# Side-chain swaps in a nanobody against SerB

The site addressed here on phosphoserine phosphatase SerB, from Lactobacillales, poses a mixed chemical problem. Acidic side chains lie among histidines and nonpolar residues, spread over helices, loops and a short strand. A binder must make up for the water it strips from polar groups while fitting the nonpolar surface between them.

Target sequence: MKKVKGLLVMDVDSTLIMEEGIDLLGEEAGVGEQVASITERAMRGELDFEEALRERVALLKGLPETVLDTILGRIHFTPGAKELVAELHKRGYKVAVVSGGFHQTVDILAERLNLDYVKANHLEIINGKLTGRVLGE

Starting nanobody: EVQLVESGGGQVETGGSLRLSCQASGSTFSDYYMAWFRQRPGKEREFVATILRNGGLTTYGSSVKGRFTISRDNAKSTVYLQMNSLKPEDTAVYYCYAYGLRSSSWGQGTQVTVSS

Co-folded model of the target and the binder:
Amino acid sequence: MKKVKGLLVMDVDSTLIMEEGIDLLGEEAGVGEQVASITERAMRGELDFEEALRERVALLKGLPETVLDTILGRIHFTPGAKELVAELHKRGYKVAVVSGGFHQTVDILAERLNLDYVKANHLEIINGKLTGRVLGE
Amino acid sequence: EVQLVESGGGQVETGGSLRLSCQASGSTFSDYYMAWFRQRPGKEREFVATILRNGGLTTYGSSVKGRFTISRDNAKSTVYLQMNSLKPEDTAVYYCYAYGLRSSSWGQGTQVTVSS
Repeated sequence: MKKVKGLLVMDVDSTLIMEEGIDLLGEEAGVGEQVASITERAMRGELDFEEALRERVALLKGLPETVLDTILGRIHFTPGAKELVAELHKRGYKVAVVSGGFHQTVDILAERLNLDYVKANHLEIINGKLTGRVLGE
Repeated sequence: EVQLVESGGGQVETGGSLRLSCQASGSTFSDYYMAWFRQRPGKEREFVATILRNGGLTTYGSSVKGRFTISRDNAKSTVYLQMNSLKPEDTAVYYCYAYGLRSSSWGQGTQVTVSS
């Protein structure tokens, strides 16, 4: 058994994939401008990161959960991402991601990239629809 | 549509152990990611653990890491939560949750009560 040499921790959105998951969801909901406005307010320091996440997710209330499959089809791995993970494994590292995105989509990406650990948020989905809430830790 | 039934809840003393089970039916279990959530009295539902479809990758909430273990047996269509070193703050209704790209389902919950 090879000794684990270390743990590399990285983000998913705009790092291992080209896109931001919340932006894709906002587009599917027809609220892209509102999502962008909340992001801008957070960048100006008017909202903290968690407040901004919760406000953006609130705009998604009522979307059918099938939207997750739709946006996954719009996600593209950053060129070389899968090869990077494979090379890190060959060198004895474990690869973890911590994502501001959602387990409902990130878990599939983690399987495709052969990641070792994933931590993300959960969208609350009841009766096949997003409730507009993020499930807490 | 997947249907989920939790079992194994009950009352246990502080420091004790319980093993929860969640039996799935009505769909191909191996297509689903599985999670446990809990709802403590007066609190919102909170994340406990998740396990990917092949059982190889798990994630835990910070309050249970090192004490709880999630596992799955795809041949039996069952996900488990082994809970060790239980504390009174672990008292909650525990929910099984199945999720995938196109559908998800919640179980009805099982009560765990940890007495002082």

Residues are numbered sequentially along each chain, not by an antibody scheme, and every swap is in the binder. All structures and binding outcomes below are computed, and none has been measured. Each mutant is built from and compared with the current lead, initially the starting nanobody.

## 1. Leu57Phe and Arg102Tyr

Leu57 in CDR2 rests against target Asp116, Tyr117 and Val118, while Arg102 in CDR3 forms a salt bridge with target Asp69. Together, the swaps decrease the binder's predicted affinity. Phe57 keeps the same partners, and Tyr102 replaces the salt bridge with a hydrogen bond. Lost charge pairing or the bulkier residue at 57 could be responsible.

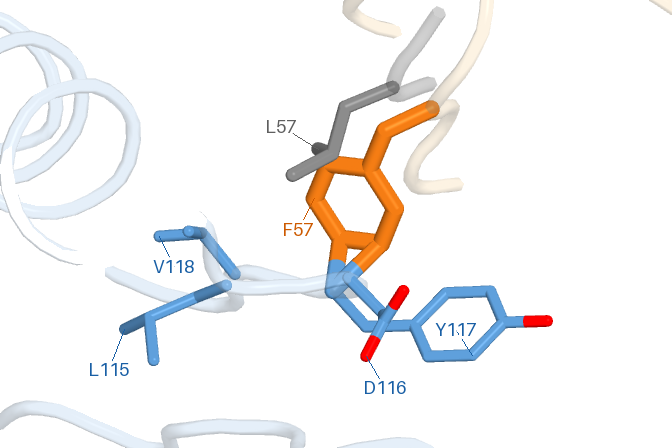
Leu57Phe beside target Leu115, Asp116, Tyr117 and Val118, with the old side chain gray, the new one orange and target residues blue. The close-ups each come from a single predicted structure, whose polar contacts are dashed; the discussion ignores those that don't recur across predictions.

## 2. Arg53Asp

Arg53 in CDR2 holds target Glu111 through a salt bridge and a backbone hydrogen bond. In silico, the mutant's affinity declines sharply relative to the current lead. Asp53 puts a negative charge near Glu111, and binder Tyr33 stops lying against that glutamate. Turning attraction into repulsion probably explains the loss.

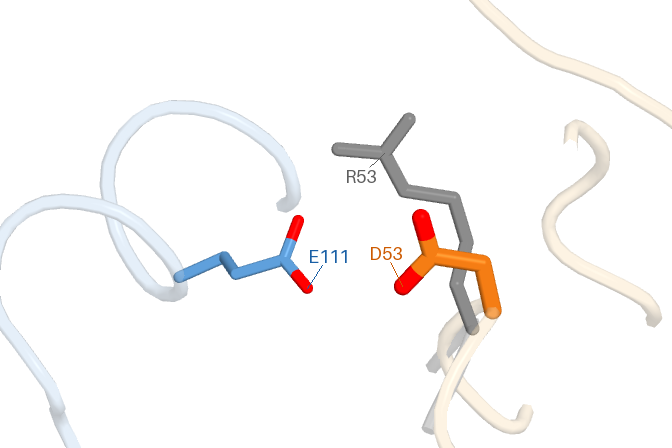
Arg53Asp with target Glu111.

## 3. Thr59Ser and Tyr99Asn

Thr59 in CDR2 hydrogen-bonds to the backbone of target Val118 and contacts Lys119. Tyr99 in CDR3 lies against target His103 and Gln104 and hydrogen-bonds to Asp107. The pair of swaps is predicted to strongly disfavor binding. No reliable complex emerges. Both side chains shrink, and losing the aromatic ring may matter more, but this mutant cannot separate the two effects.

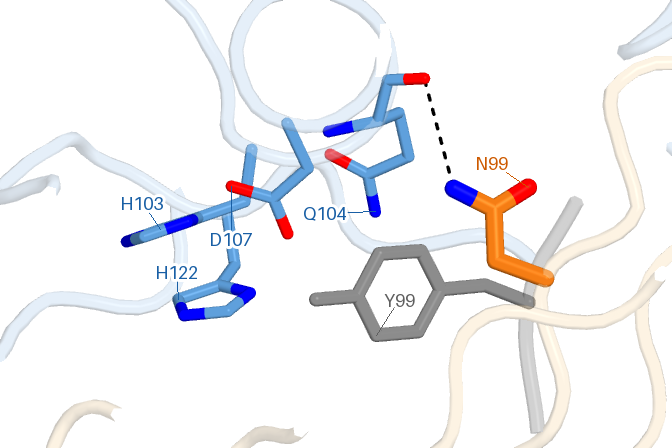
Tyr99Asn with target His103, Gln104, Asp107 and His122.

## 4. Tyr97Glu

Tyr97, at the base of CDR3, only grazes target Gln104, Leu123 and Ile125. For this mutant, predicted binding deteriorates greatly. The model cannot place it with confidence. Despite the light contact, the ring may support the loop, and a carboxylate would be costly to bury near nonpolar residues.

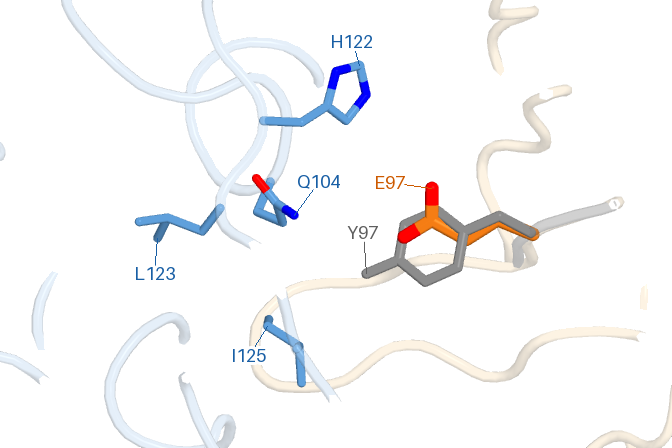
Tyr97Glu laid onto the earlier design's pose, with target Gln104, His122, Leu123 and Ile125.

## 5. Tyr33Ser and Leu52Ile

Tyr33 in CDR1 covers target Asp107, Ile108 and Glu111, hydrogen-bonding to the last. Leu52 in CDR2 also contacts Asp107. Computed binding after these swaps is better than that of the current lead. Ser33 hydrogen-bonds to Asp107, Ile52 preserves the leucine's contact, and binder Arg53 now reaches target Ile108. Removing the ring may let neighbors settle against the helix, although neither swap can be credited alone. Both are carried forward.

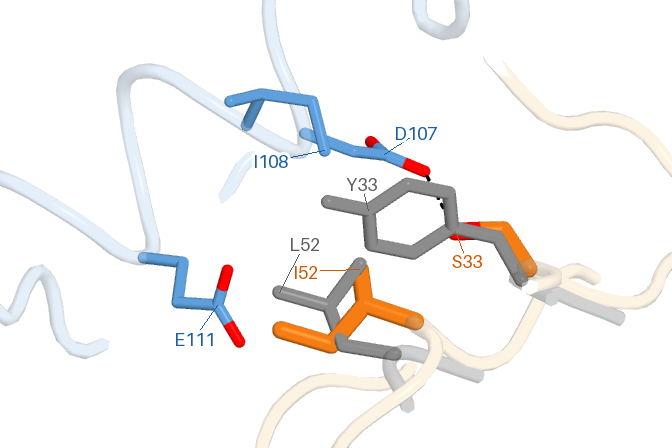
Tyr33Ser and Leu52Ile with target Asp107, Ile108 and Glu111.

## 6. Tyr99Val

In the current lead, Tyr99 sits against target His103, Gln104, Asp107 and His122, still hydrogen-bonding to Asp107. Per the model, Tyr99Val lowers affinity substantially. The mutant finds no dependable binding position. This swap isolates Tyr99 and suggests that a short nonpolar side chain cannot replace its broad ring and hydroxyl.

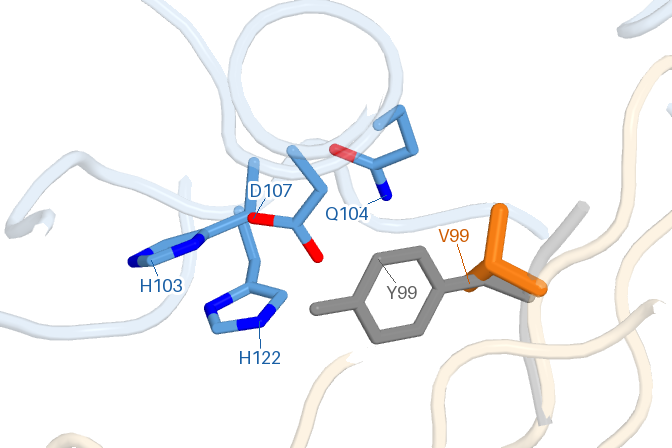
Tyr99Val laid onto the earlier design's pose, with target His103, Gln104, Asp107 and His122.

## 7. Leu57Glu and Tyr99Pro

Leu57 now contacts target Leu115, Asp116 and Val118, and Tyr99 retains its partners around target Asp107. These changes greatly decrease the binder's modelled affinity. The bound arrangement is uncertain. Glutamate would bring like charge toward Asp116, while proline removes the ring and constrains the CDR3 backbone, so either could account for the result.

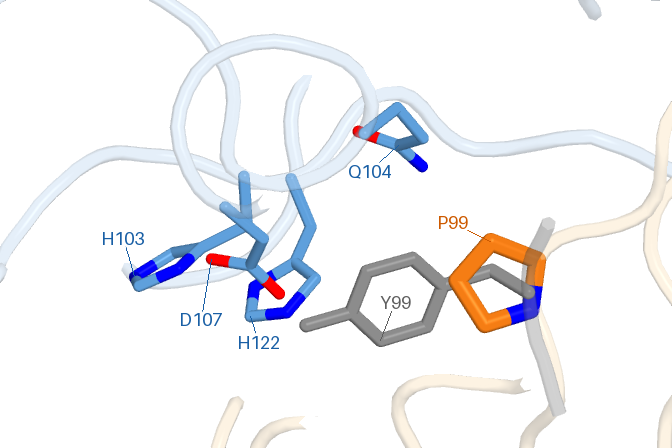
Tyr99Pro laid onto the earlier design's pose, with target His103, Gln104, Asp107 and His122.

## 8. Arg102Thr

Arg102 no longer forms its original salt bridge in the current lead and only brushes target Glu65, Thr66 and Asp69. In silico, the mutant's affinity is on par with the lead's. Thr102 is similarly peripheral, and binder Phe47 gains a backbone hydrogen bond with target Gly136. The positive charge appears dispensable in this setting. The swap is not kept.

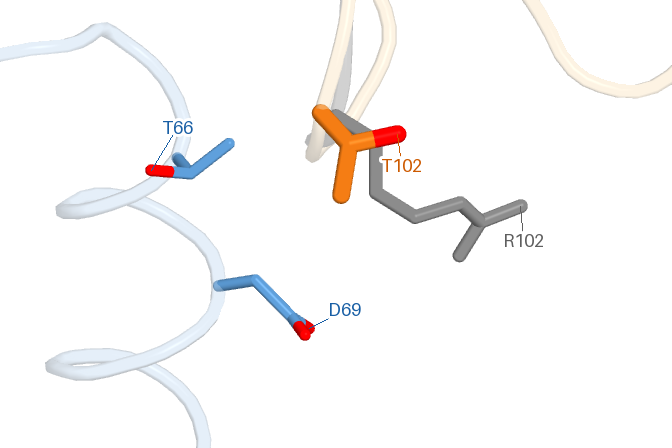
Arg102Thr with target Thr66 and Asp69.

## 9. Thr59Gln

Thr59 links CDR2 to the target strand through its hydrogen bond to the Val118 backbone and its contact with Lys119. Thr59Gln is predicted to disfavor binding. Gln59 keeps the Lys119 contact but hydrogen-bonds to target His103 instead. The longer side chain probably overshoots the strand, and its new bond seems not to compensate.

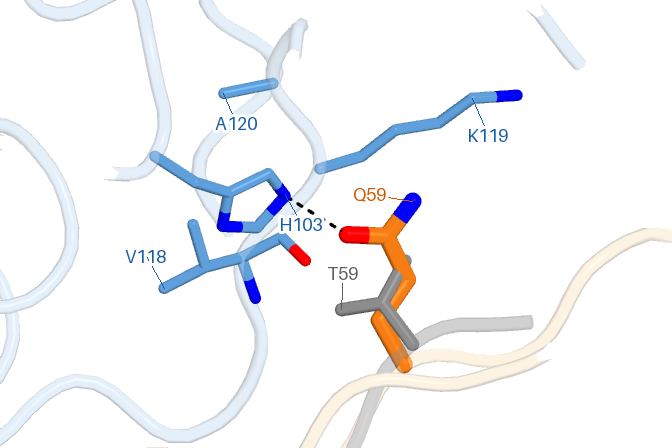
Thr59Gln with target His103, Val118, Lys119 and Ala120.

## 10. Ser103Asn

The binder's Ser103, in CDR3, makes only glancing contact with target Glu65. For this mutant, the model indicates that binding improves. Asn103 hydrogen-bonds to Glu65 through its backbone. Elsewhere, binder Tyr97 gains hydrogen bonds to the backbone of target Leu123 and Ile125, and binder Phe47 pairs its backbone with target Gly136. Since the new bonds do not use the asparagine side chain, the benefit may come from better seating of the loop. The swap joins the current lead.

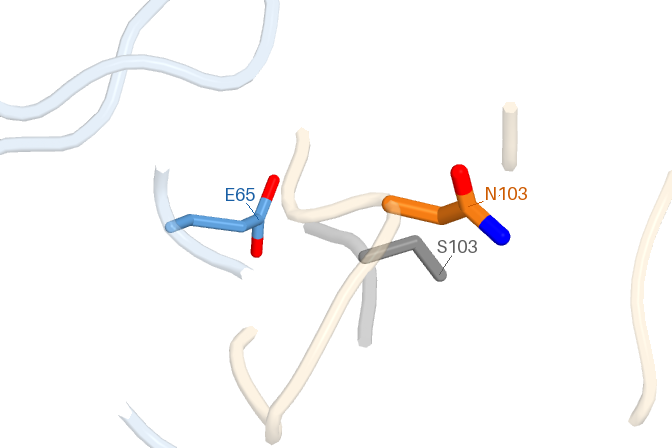
Ser103Asn with target Glu65.

## 11. Leu57Phe and Gly100Ala

Leu57 lies against target Leu115, Asp116 and Val118, while Gly100 in CDR3 skims target Glu65, Leu68 and Gln104. Predicted binding after these swaps is much worse than that of the current lead. Phe57 keeps Asp116 and gains Tyr117 but leaves Leu115 and Val118, and Ala100 stays marginal. Binder Phe47 loses its backbone bond to target Gly136, and binder Thr50 loses target His122. Added bulk at either position may displace the binder.

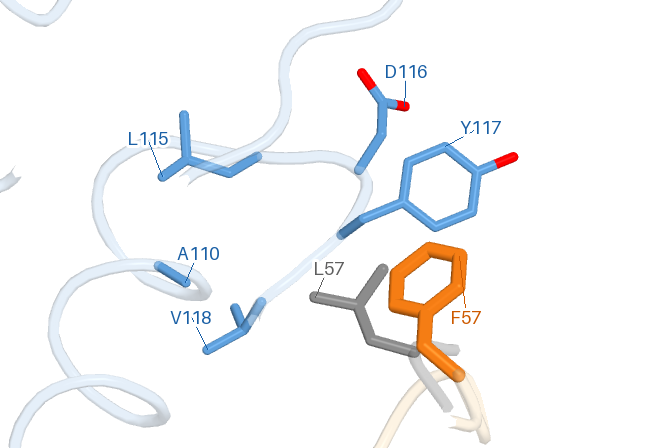
Leu57Phe with target Ala110, Leu115, Asp116, Tyr117 and Val118.

## 12. Asn54Lys

Asn54 in CDR2 has only a faint contact with target Glu111. Per the model, Asn54Lys leaves affinity about the same. Lys54 finds no steady partner, and binder Leu57 loses contact with target Val118. A positive charge near this acidic site seems to offer little unless it is held against a carboxylate. Asn54 is retained.

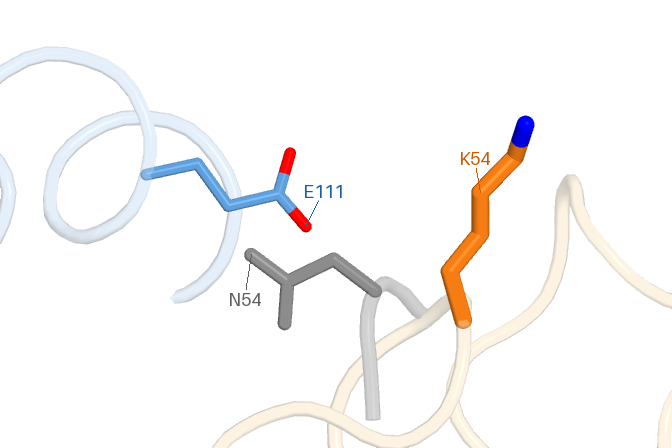
Asn54Lys with target Glu111.

## 13. Ser33Glu

Ser33 hydrogen-bonds to target Asp107. Within the binder, the change to glutamate markedly decreases predicted affinity. The model settles on no trustworthy complex. A longer, negative side chain facing Asp107 and Glu111 would probably be both crowded and repelled.

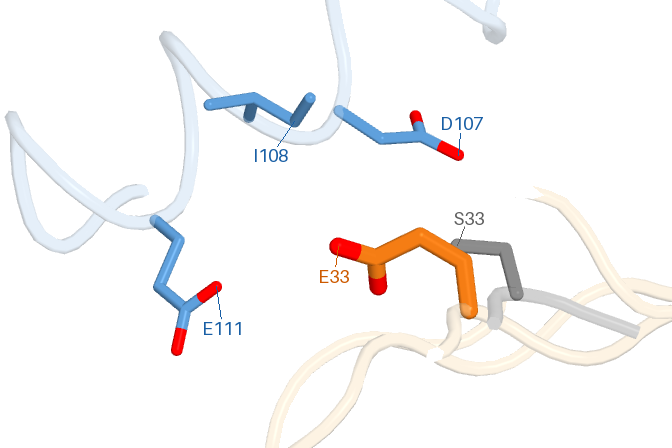
Ser33Glu with target Asp107, Ile108 and Glu111.

## 14. Ser33Asn

Here a neutral amide replaces the hydroxyl that bonds to target Asp107. In silico, the mutant's affinity falls far below that of the current lead. Asn33 scarcely reaches Asp107. Binder Leu57 and Thr59 gain contacts with target Ala110 and His103, respectively, but binder Phe47, Thr50 and Tyr97 lose interactions with target Gly136, His122 and Gln104. Avoiding negative charge is evidently not enough, and serine's hydrogen-bond geometry probably matters.

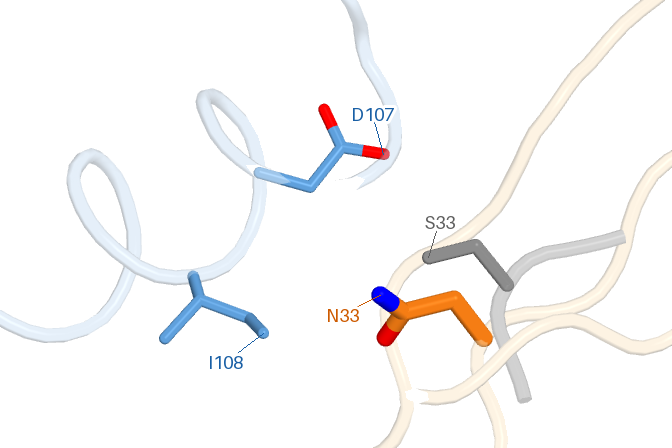
Ser33Asn with target Asp107 and Ile108.

## 15. Thr59Trp

Thr59 still bonds to the backbone of target Val118 and leans on Lys119. Thr59Trp is computed to strongly disfavor binding. Trp59 retains only the Lys119 contact. Binder Ile52 takes over contact with Val118 from Leu57, and binder Thr50 loses target His122. As with glutamine, the strand hydrogen bond disappears, and the large ring probably disturbs its neighbors as well.

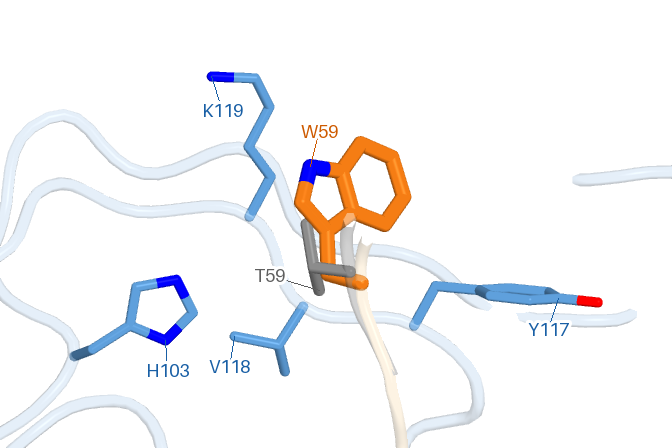
Thr59Trp with target His103, Tyr117, Val118 and Lys119.

## 16. Gly100Lys

Gly100 passes lightly over target Glu65, Leu68 and Gln104. For the lysine mutant, modelled binding deteriorates severely. No convincing complex is obtained, so contacts cannot explain the result. CDR3 may need glycine's small size or backbone freedom here, which would also fit the earlier double mutant containing alanine.

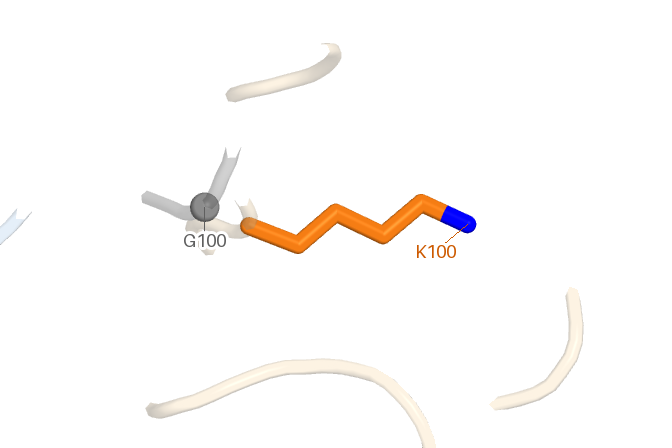
Gly100Lys, with no target residue close enough to be drawn.

## 17. Leu57Ile

Leu57 rests on target Leu115, Asp116 and Val118. Predicted binding after Leu57Ile is better than that of the current lead. Ile57 keeps those partners and adds Tyr117, although binder Phe47 loses its packing against target Gly136. Branching closer to the backbone may suit this patch without the bulk of phenylalanine or the charge of glutamate. The swap is carried forward.

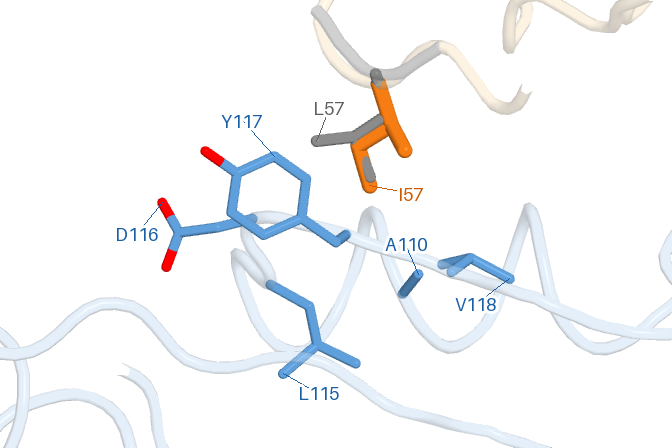
Leu57Ile with target Ala110, Leu115, Asp116, Tyr117 and Val118.

## 18. Thr50Gln

Thr50 in CDR2 sits against target His122. Per the model, Thr50Gln lowers affinity. Gln50 hydrogen-bonds to target His103 and His122, and binder Arg53 gains packing against target Glu111. However, binder Thr59 loses its contact with target Lys119, and binder Ser62 loses its hydrogen bonds to target Glu137. The longer side chain appears to win local bonds at the expense of the wider fit.

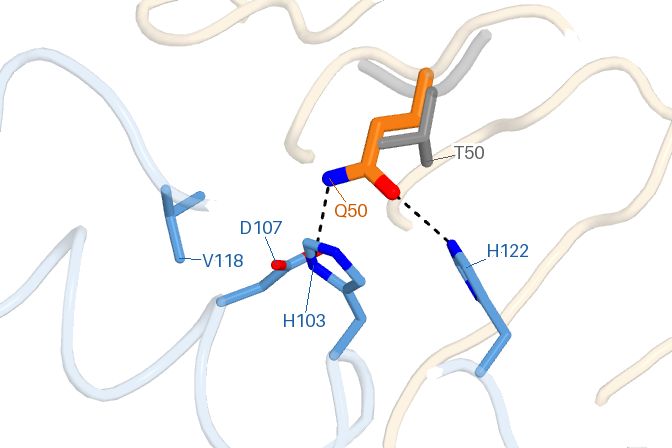
Thr50Gln with target His103, Asp107, Val118 and His122.

## The final design and what the target prefers

The best design overall is mutant 17, which carries Tyr33Ser, Leu52Ile, Leu57Ile and Ser103Asn. Its predicted binding is far better than that of the starting nanobody, and its interface is modelled with confidence.

Final sequence: EVQLVESGGGQVETGGSLRLSCQASGSTFSDYSMAWFRQRPGKEREFVATIIRNGGITTYGSSVKGRFTISRDNAKSTVYLQMNSLKPEDTAVYYCYAYGLRNSSWGQGTQVTVSS

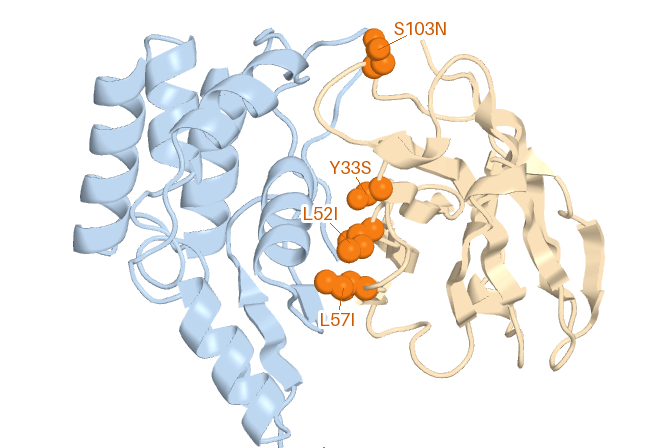
The whole final complex, with the target pale blue, the binder pale orange and the side chains that differ from the start as orange spheres.

Along the target helix bearing Asp107 and Glu111, the predictions favor tyrosine at binder position 99, a small hydroxyl at 33 alongside Ile52, and arginine at 53 to pair with Glu111. At the strand around target Val118, they favor a branched aliphatic residue at 57, preferably isoleucine, and threonine at 59 to bond to the backbone. Compact Thr50 suits target His122.

In CDR3, the predictions favor keeping Tyr97, which bonds to the backbone of target Leu123 and Ile125, together with Gly100 and Asn103. Binder Leu101 covers target Leu68, Leu72 and Ile108, Ser104 bonds to target Glu65, and framework Phe37, Phe47 and Trp106 contact the loops around target His122 and Leu135, although none of these is tested by a swap. Positions 54 and 102 appear more tolerant.

The predictions argue against acidic residues at 33, 53 and 97, larger side chains at 50, 59 and 100, and losing the ring at 99. Overall, they favor modest changes that preserve the fit and the hydrogen bonds to the target's backbone over added reach or unpaired charge.